The target is a DUF1795 domain-containing protein from an unclassified Nocardioides: MTTENAPTWANVTLSDLLLSLQVPDGWEAEPEEYAVTLRGPSDEDYTPTVTLQEGEPEEPGHDWWLDFTEQIVGHLIDSSPGFELVGQREFRLSSLDAEVYAVTAHWESADPRVPETTQLQAWIWAGSTRMYSFSASTSVAHEERDLPVFDHMLDSVRLLPARP

The starting binder is a nanobody: EVQLVESGGGLVQAGESLRLSCAASGSNLNPFFMGWYRQPPGKQREGVAAIILGKFEQYAESVKGRFAISKANAKNTVYLQMNSLRPEDTAVYYCKVRSGSTSYWGQGTQVTVSS

Folding the sequences together gives this model.
């Protein structure tokens, strides 16, 4: 049963990144060097965004998430007095058995024109040479609307095989 | 001067439990990260478990469901409860604490699990 405000989803292939995901209708894609930014409809001076970016993993270890999470949280604490980590998820994608680690956090910019932000930050790792970041942001005021959308987008990621 | 003291290591048989403790002391210590790493014989040090902002627990896949990390309230003491130990858990276990931009490491405590 469809409820009010449920988005209509499109399957989008980001060929240069070798991945696909579901994106709500009406979102626009903006390619960048080694990245694609997906922008949703603007709402009261804020535009929800999702950026998918190729990463360069360091040599993989069993537990690089622990070290990487420490680095990310440390940087956010140093840069944002309002920083609050509000959730985490770990799971695997069915495609290529990729591992995903995600955190959800709040933070404030020093710029008073930027509203308090909700960010879902994830890292997707497949083997020793393929890593992506998934960075989704919205305002805290809109997080109840937007976090389920970001979660669906992240859960829908499929990694495509590299061509021979 | 920050000091970390690990305790609770030892020799046990497979299937048994141990509880490691790490007491951190020092002025102005307000850690956001408290965790355990281990170095198995002949291998690189690897992460085991961490507690972030006193709230969020993270675990290496190999220890999920067997190990539990916890922090004493109002103290800078972190514990690692290690249940259902296996020979591959044999390692020197190190406590790590990060406060601000500075990380502190303990000296390590040996855990040996015999088959």
């Amino acid at each position: 049963m469809t409820t009010e405000n449920a988005p209509t989803w499109a399957n989008v292939t980001l060929s240069d990144l070798l991945l696909s995901l579901q994106v709500p209708d009406g979102w626009e894609a903006e390619p960048e060097e080694y990245a694609v930014t997906l922008r949703g409809p603007s709402d009261e001076d804020y535009t929800p965004t999702v950026t998918l970016q190729e990463g360069e993993p360091e040599e993989p270890g069993h537990d690089w998430w622990l070290d990487f999470t420490e680095q990310i949280v440390g940087h956010l604490i140093d840069s944002s007095p309002g920083f609050e980590l509000v959730g985490q998820r770990e799971f695997r994608l069915s495609s290529l058995d990729a591992e995903v680690y995600a955190v959800t956090a709040h933070w404030e910019s020093a710029d008073p024109r930027v509203p308090e932000t909700t960010q879902l930050q994830a890292w997707i790792w497949a083997g020793s040479t393929r890593m992506y970041s998934f960075s989704a942001s919205t305002s805290v005021a809109h997080e109840e609307r937007d976090l389920p959308v970001f979660d669906h987008m992240l859960d829908s990621v499929r990694l495509l095989p590299a061509r021979p | 001067e920050v000091q970390l003291v690990e305790s609770g290591g030892g020799l046990v048989q497979a299937g048994e439990s141990l509880r490691l403790s790490c007491a951190a002391s020092g002025s102005n210590l307000n850690p956001f990260f408290m965790g355990w790493y281990r170095q198995p014989p002949g291998k690189q040090r690897e992460g085991v478990a961490a507690i972030i902002l006193g709230k969020f627990e993270q675990y290496a896949e190999s220890v999920k469901g067997r190990f539990a990390i916890s922090k004493a309230n109002a103290k800078n003491t972190v514990y690692l409860q290690m249940n259902s130990l296996r020979p591959e858990d044999t390692a020197v276990y190190y406590c790590k604490v990060r406060s601000g931009s500075t990380s502190y490491w303990g000296q390590g405590t040996q855990v040996t699990v015999s088959s």

The site considered here spans a target helix, running through Leu66, Glu70 and Ile77, and neighbouring strands bearing Gln88, Tyr101 and Trp123. All structures and binding outcomes below are computed predictions, not experimental measurements. Each chain is numbered sequentially, without an antibody scheme, and each binder mutant is compared with its parent, the best design up to that point.

Introducing F33H/F56Q/R98H into the binder decreases its predicted affinity. Phenylalanines in CDR1 and CDR2 become polar, and CDR3 loses an arginine. Neither parent nor mutant is placed reliably on the target, so contacts cannot explain the difference.

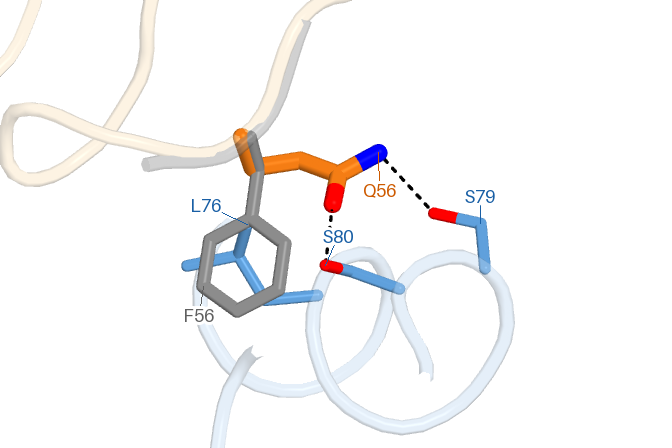
F56Q near target Leu76, Ser79 and Ser80, with the parent overlaid on the mutant's pose, the old side chain gray, the new one orange and target residues blue. Throughout, dashed lines are the polar contacts of just the one model drawn; some don't hold up in repeat predictions, and the text doesn't count them.

The next mutant modeled is L53P/E57Y/Y59S, and it appears to impair binding. All three changes lie in CDR2, where proline could restrict the backbone, but again there is no dependable pose to interpret.

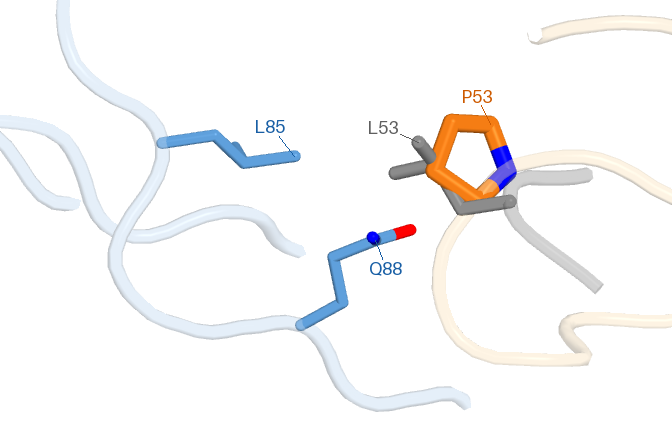
L53P near target Leu85 and Gln88, with the parent overlaid on the mutant's pose.

In silico, F33W/Q58L should raise affinity, and this mutant becomes the parent. A defined pose emerges. In CDR1, Trp33 lies against Leu66 and Glu70 of the target helix and hydrogen bonds to Thr69; its indole offers a donor that phenylalanine lacks. In CDR2, Leu58 brings a nonpolar surface to target Thr69, Gln88, Glu90 and Tyr101. Either change, or both, may be responsible.

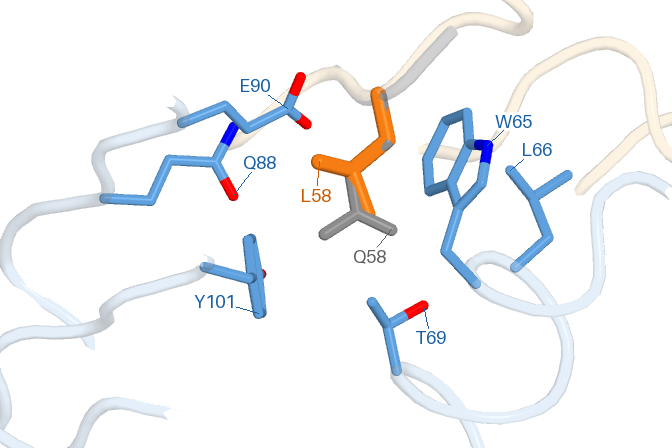
Q58L among target Trp65, Leu66, Thr69, Gln88, Glu90 and Tyr101.

The W33F/L53N mutant is likely to bind far less avidly than the parent. It removes the indole bonded to target Thr69 and puts a polar amide where CDR2 Leu53 rested on target Leu85. The pose becomes uncertain again despite binder Leu58, suggesting that at least one replaced side chain helps seat the nanobody.

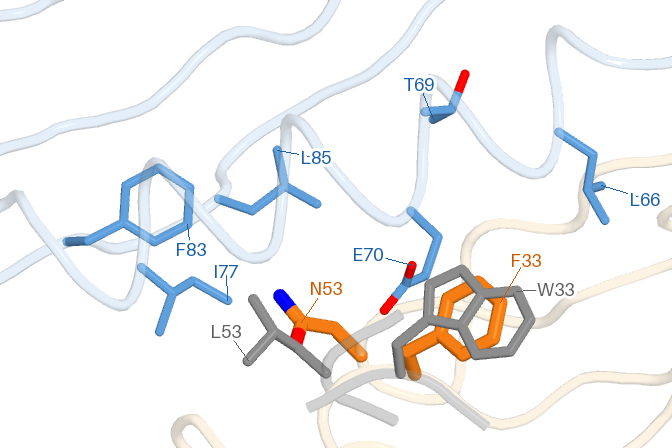
W33F/L53N with target Leu66, Thr69, Glu70, Ile77, Phe83 and Leu85.

Next to the parent, F32L/K55Y/S103T is predicted to bind far better, and it is carried forward. Binder Phe32 lay on target Val73, Gly74 and Ile77, whereas Leu32 meets Ile77 and Phe83. CDR2 Lys55 only grazed target Glu84 and Leu85, whereas Tyr55 rests against Gln88. In CDR3, Thr103 merely brushes target Glu70, to which serine hydrogen bonded. The binder shifts, its Trp33 reaching target Val73 and its framework Tyr37 reaching Asp63 and Leu66, at the cost of some CDR2 contacts. The smaller leucine may allow a better fit along the helix, although its effect is not isolated.

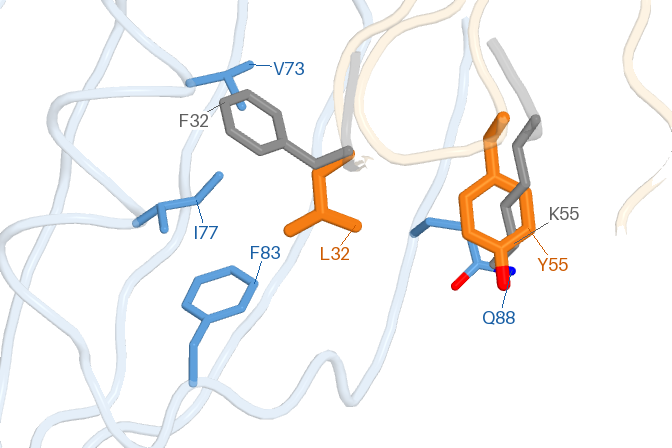
F32L/K55Y with target Val73, Ile77, Phe83 and Gln88, the parent overlaid on the mutant's pose.

When E57S/G100V is modeled, the complex is stabilized, and both changes pass into the parent. Binder position 57 only skims target Tyr101 either way. In CDR3, Val100 packs against target Ile77, which glycine scarcely reached. Covering this hydrophobic side chain plausibly helps offset losses elsewhere, including a backbone hydrogen bond to target His62, though removing the glutamate's charge may also contribute.

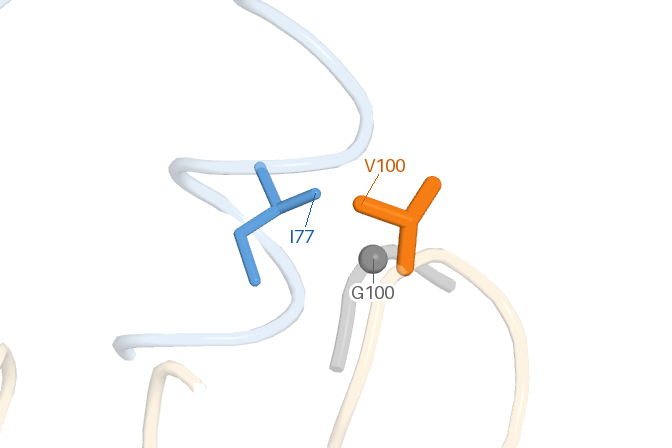
G100V beside target Ile77.

Introducing L32F/G54D/Y55E sharply decreases predicted affinity. Binder Phe32 again spreads over target Val73, Gly74 and Ile77, while Asp54 finds no lasting partner and Glu55 forfeits the tyrosine's packing against target Leu85 and Gln88. The pose moves, and binder Trp33 loses both its hydrogen bond to Thr69 and its contact with Val73.

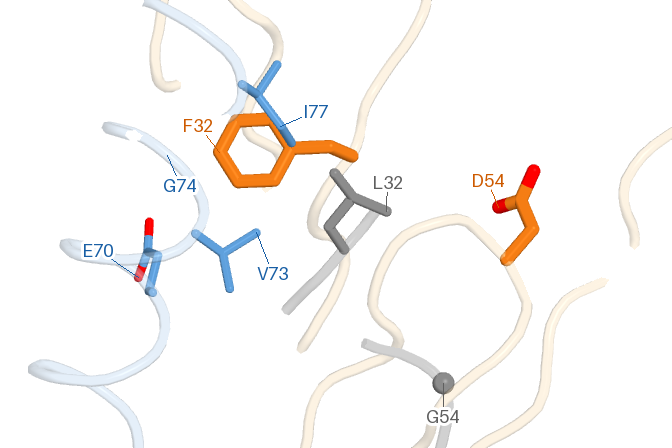
L32F/G54D with target Glu70, Val73, Gly74 and Ile77.

Modeled without the aspartate, L32F/Y55E also appears to impair binding severely, so the loss does not require G54D. Binder Phe32 covers the same stretch of helix, Glu55 has no stable contact, and Trp33 loses the same interactions. The bulky ring may displace CDR1, the carboxylate may be ill suited to target Leu85, or both.

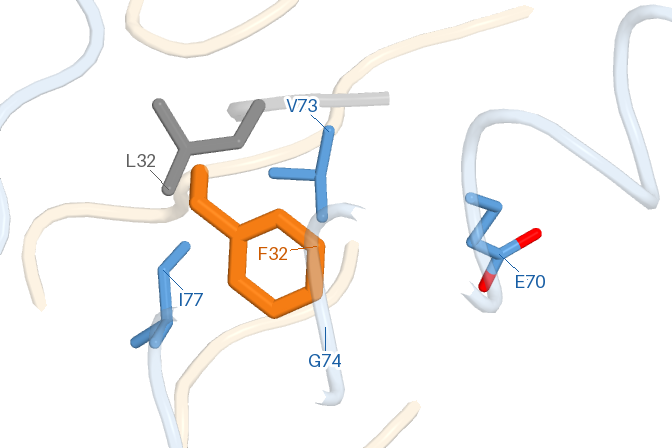
L32F against target Glu70, Val73, Gly74 and Ile77.

In silico, Y55N/T103K should lower affinity. Binder Asn55 keeps its contact with target Gln88 and adds a hydrogen bond, while Lys103 turns a hydrogen bond with target Glu70 into a salt bridge. However, the tyrosine's contact with target Leu85 disappears, and binder Phe56 leaves target Ala102 and Val103. The polar gains seem not to repay the lost nonpolar packing.

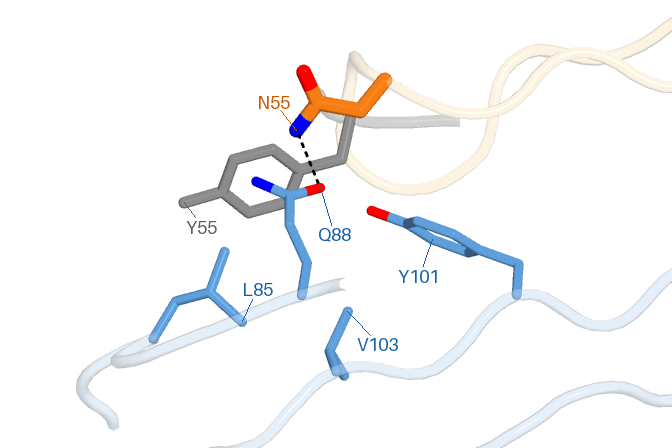
Y55N with target Leu85, Gln88, Tyr101 and Val103.

The I52L/F56M/Y59I mutant is likely to bind much less avidly than the parent. Binder Leu52 retains target Thr69 and Trp123 and adds Val73, and position 59 remains peripheral. The clearest loss is at binder position 56, where phenylalanine spanned target Gln88 to Glu90 and Tyr101 to Val103, but methionine reaches only Tyr101, Val103 and Trp123. A flat ring probably covers adjacent strands better than a flexible chain.

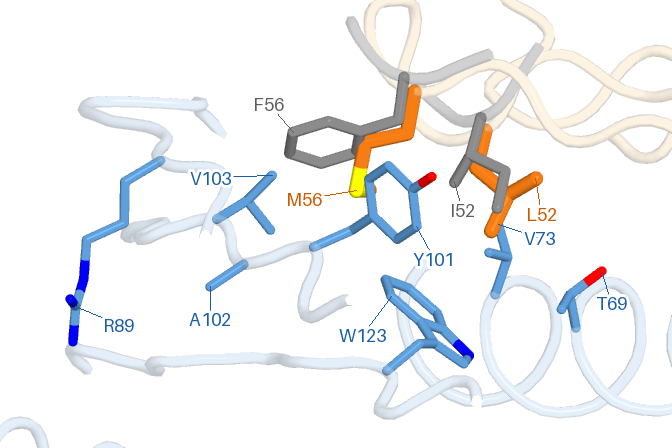
I52L/F56M with target Thr69, Val73, Arg89, Tyr101, Ala102, Val103 and Trp123.

Compared with the parent, A50L/I52V is expected to bind far worse. In CDR2, Ala50 sat against target Leu66, whereas Leu50 meets Thr69; Val52 keeps the isoleucine's partners. The binder moves, breaking the hydrogen bonds from its Trp33 and Tyr37 to target Thr69 and Asp67, respectively. Crowding at position 50 is a reasonable inference, though the shorter valine may share the blame.

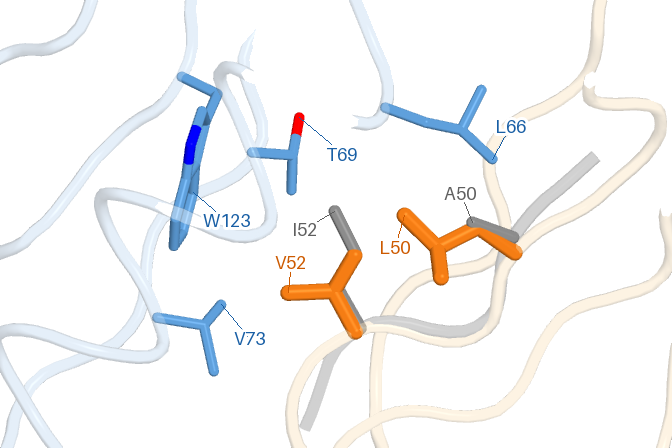
A50L/I52V with target Leu66, Thr69, Val73 and Trp123.

When W33N/F56Y/V100M is modeled, the complex is greatly destabilized, and no reliable pose remains. Binder Asn33 lacks the broad ring that lay on the helix, Tyr56 adds a hydroxyl to the ring covering the strands, and Met100 lengthens the side chain that met target Ile77. Their individual effects cannot be separated.

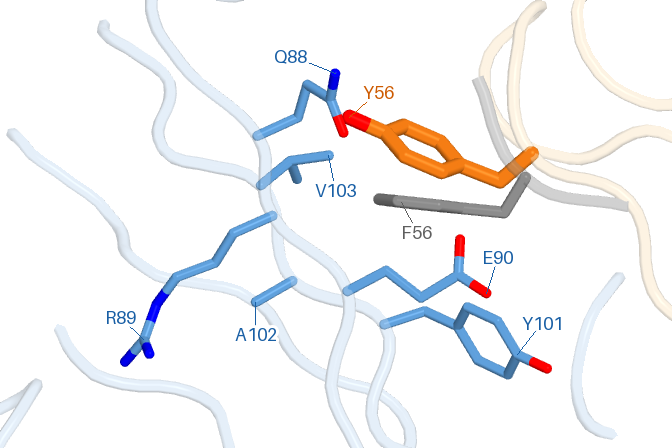
F56Y, laid onto the parent's pose, with target Gln88 to Glu90 and Tyr101 to Val103.

Introducing L32V/R98F greatly decreases computed affinity. Binder Leu32 contacted target Ile77, and CDR3 Arg98 formed salt bridges with target Glu70 and Asp78. In the shifted pose, neither replacement holds a contact. Valine may be too short, and phenylalanine cannot complement the acidic side chains of the helix.

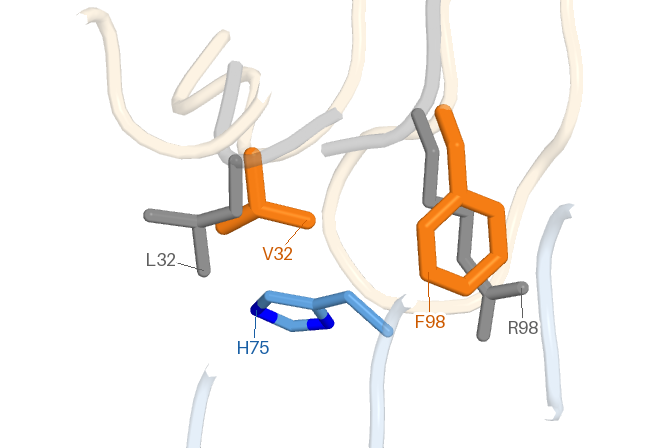
L32V/R98F with target His75, the parent overlaid on the mutant's pose.

The pair modeled here is L32T/Y59L, and it appears to weaken binding drastically, leaving the pose undetermined. Binder Tyr59 only brushed target Trp65 and Trp125, so suspicion falls on the shorter, polar threonine replacing the leucine at target Ile77. The tyrosine could nevertheless support the nanobody's own structure.

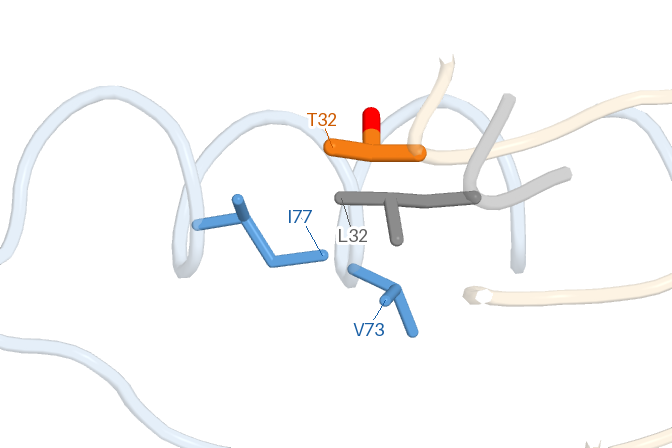
L32T near target Val73 and Ile77.

In silico, F56G/Y59H should lower affinity. Binder Gly56 exchanges the ring's extensive strand contacts for a backbone hydrogen bond to target Tyr101, while His59 stays as marginal as the tyrosine. Binder Tyr55 now reaches Tyr101, but apparently cannot make up for the missing ring and for lost packing at target Leu66 and Glu70.

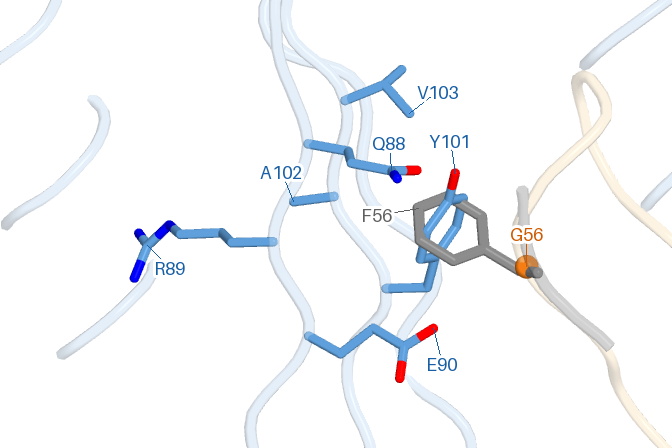
F56G over target Gln88 to Glu90 and Tyr101 to Val103.

The best design overall carries F32L/F33W/K55Y/E57S/Q58L/G100V/S103T. It is predicted to bind far better than the starting nanobody, with moderate confidence in the interface.

Its sequence is: EVQLVESGGGLVQAGESLRLSCAASGSNLNPLWMGWYRQPPGKQREGVAAIILGYFSLYAESVKGRFAISKANAKNTVYLQMNSLRPEDTAVYYCKVRSVSTTYWGQGTQVTVSS

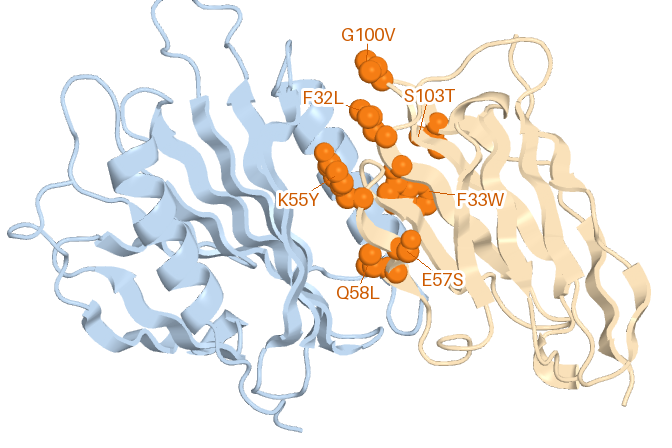
The whole final complex, with the target pale blue, the binder pale orange and side chains that differ from the start as orange spheres.

The predictions favor a binder that covers the helix and strands together. Along the helix, they favor a large, hydrogen-bonding aromatic at binder position 33, a small residue at 50 against target Leu66, and aliphatic Leu32 and Val100 at target Ile77. Positive charge also suits this face: binder Lys96 and Arg98 between them pair with target Asp67, Glu70 and Asp78. Toward the strands, the preference is for a hydrophobic CDR2, with Ile52, Leu53 and Leu58 flanking the rings of Tyr55 and Phe56.

Because the changes come in combinations, these preferences remain inferences. The predictions nonetheless argue against aromatic or shorter side chains at binder position 32, bulk at 50, loss of the charge at 98, and trading the rings at 33, 55 or 56 for smaller or polar residues, even when a new hydrogen bond results.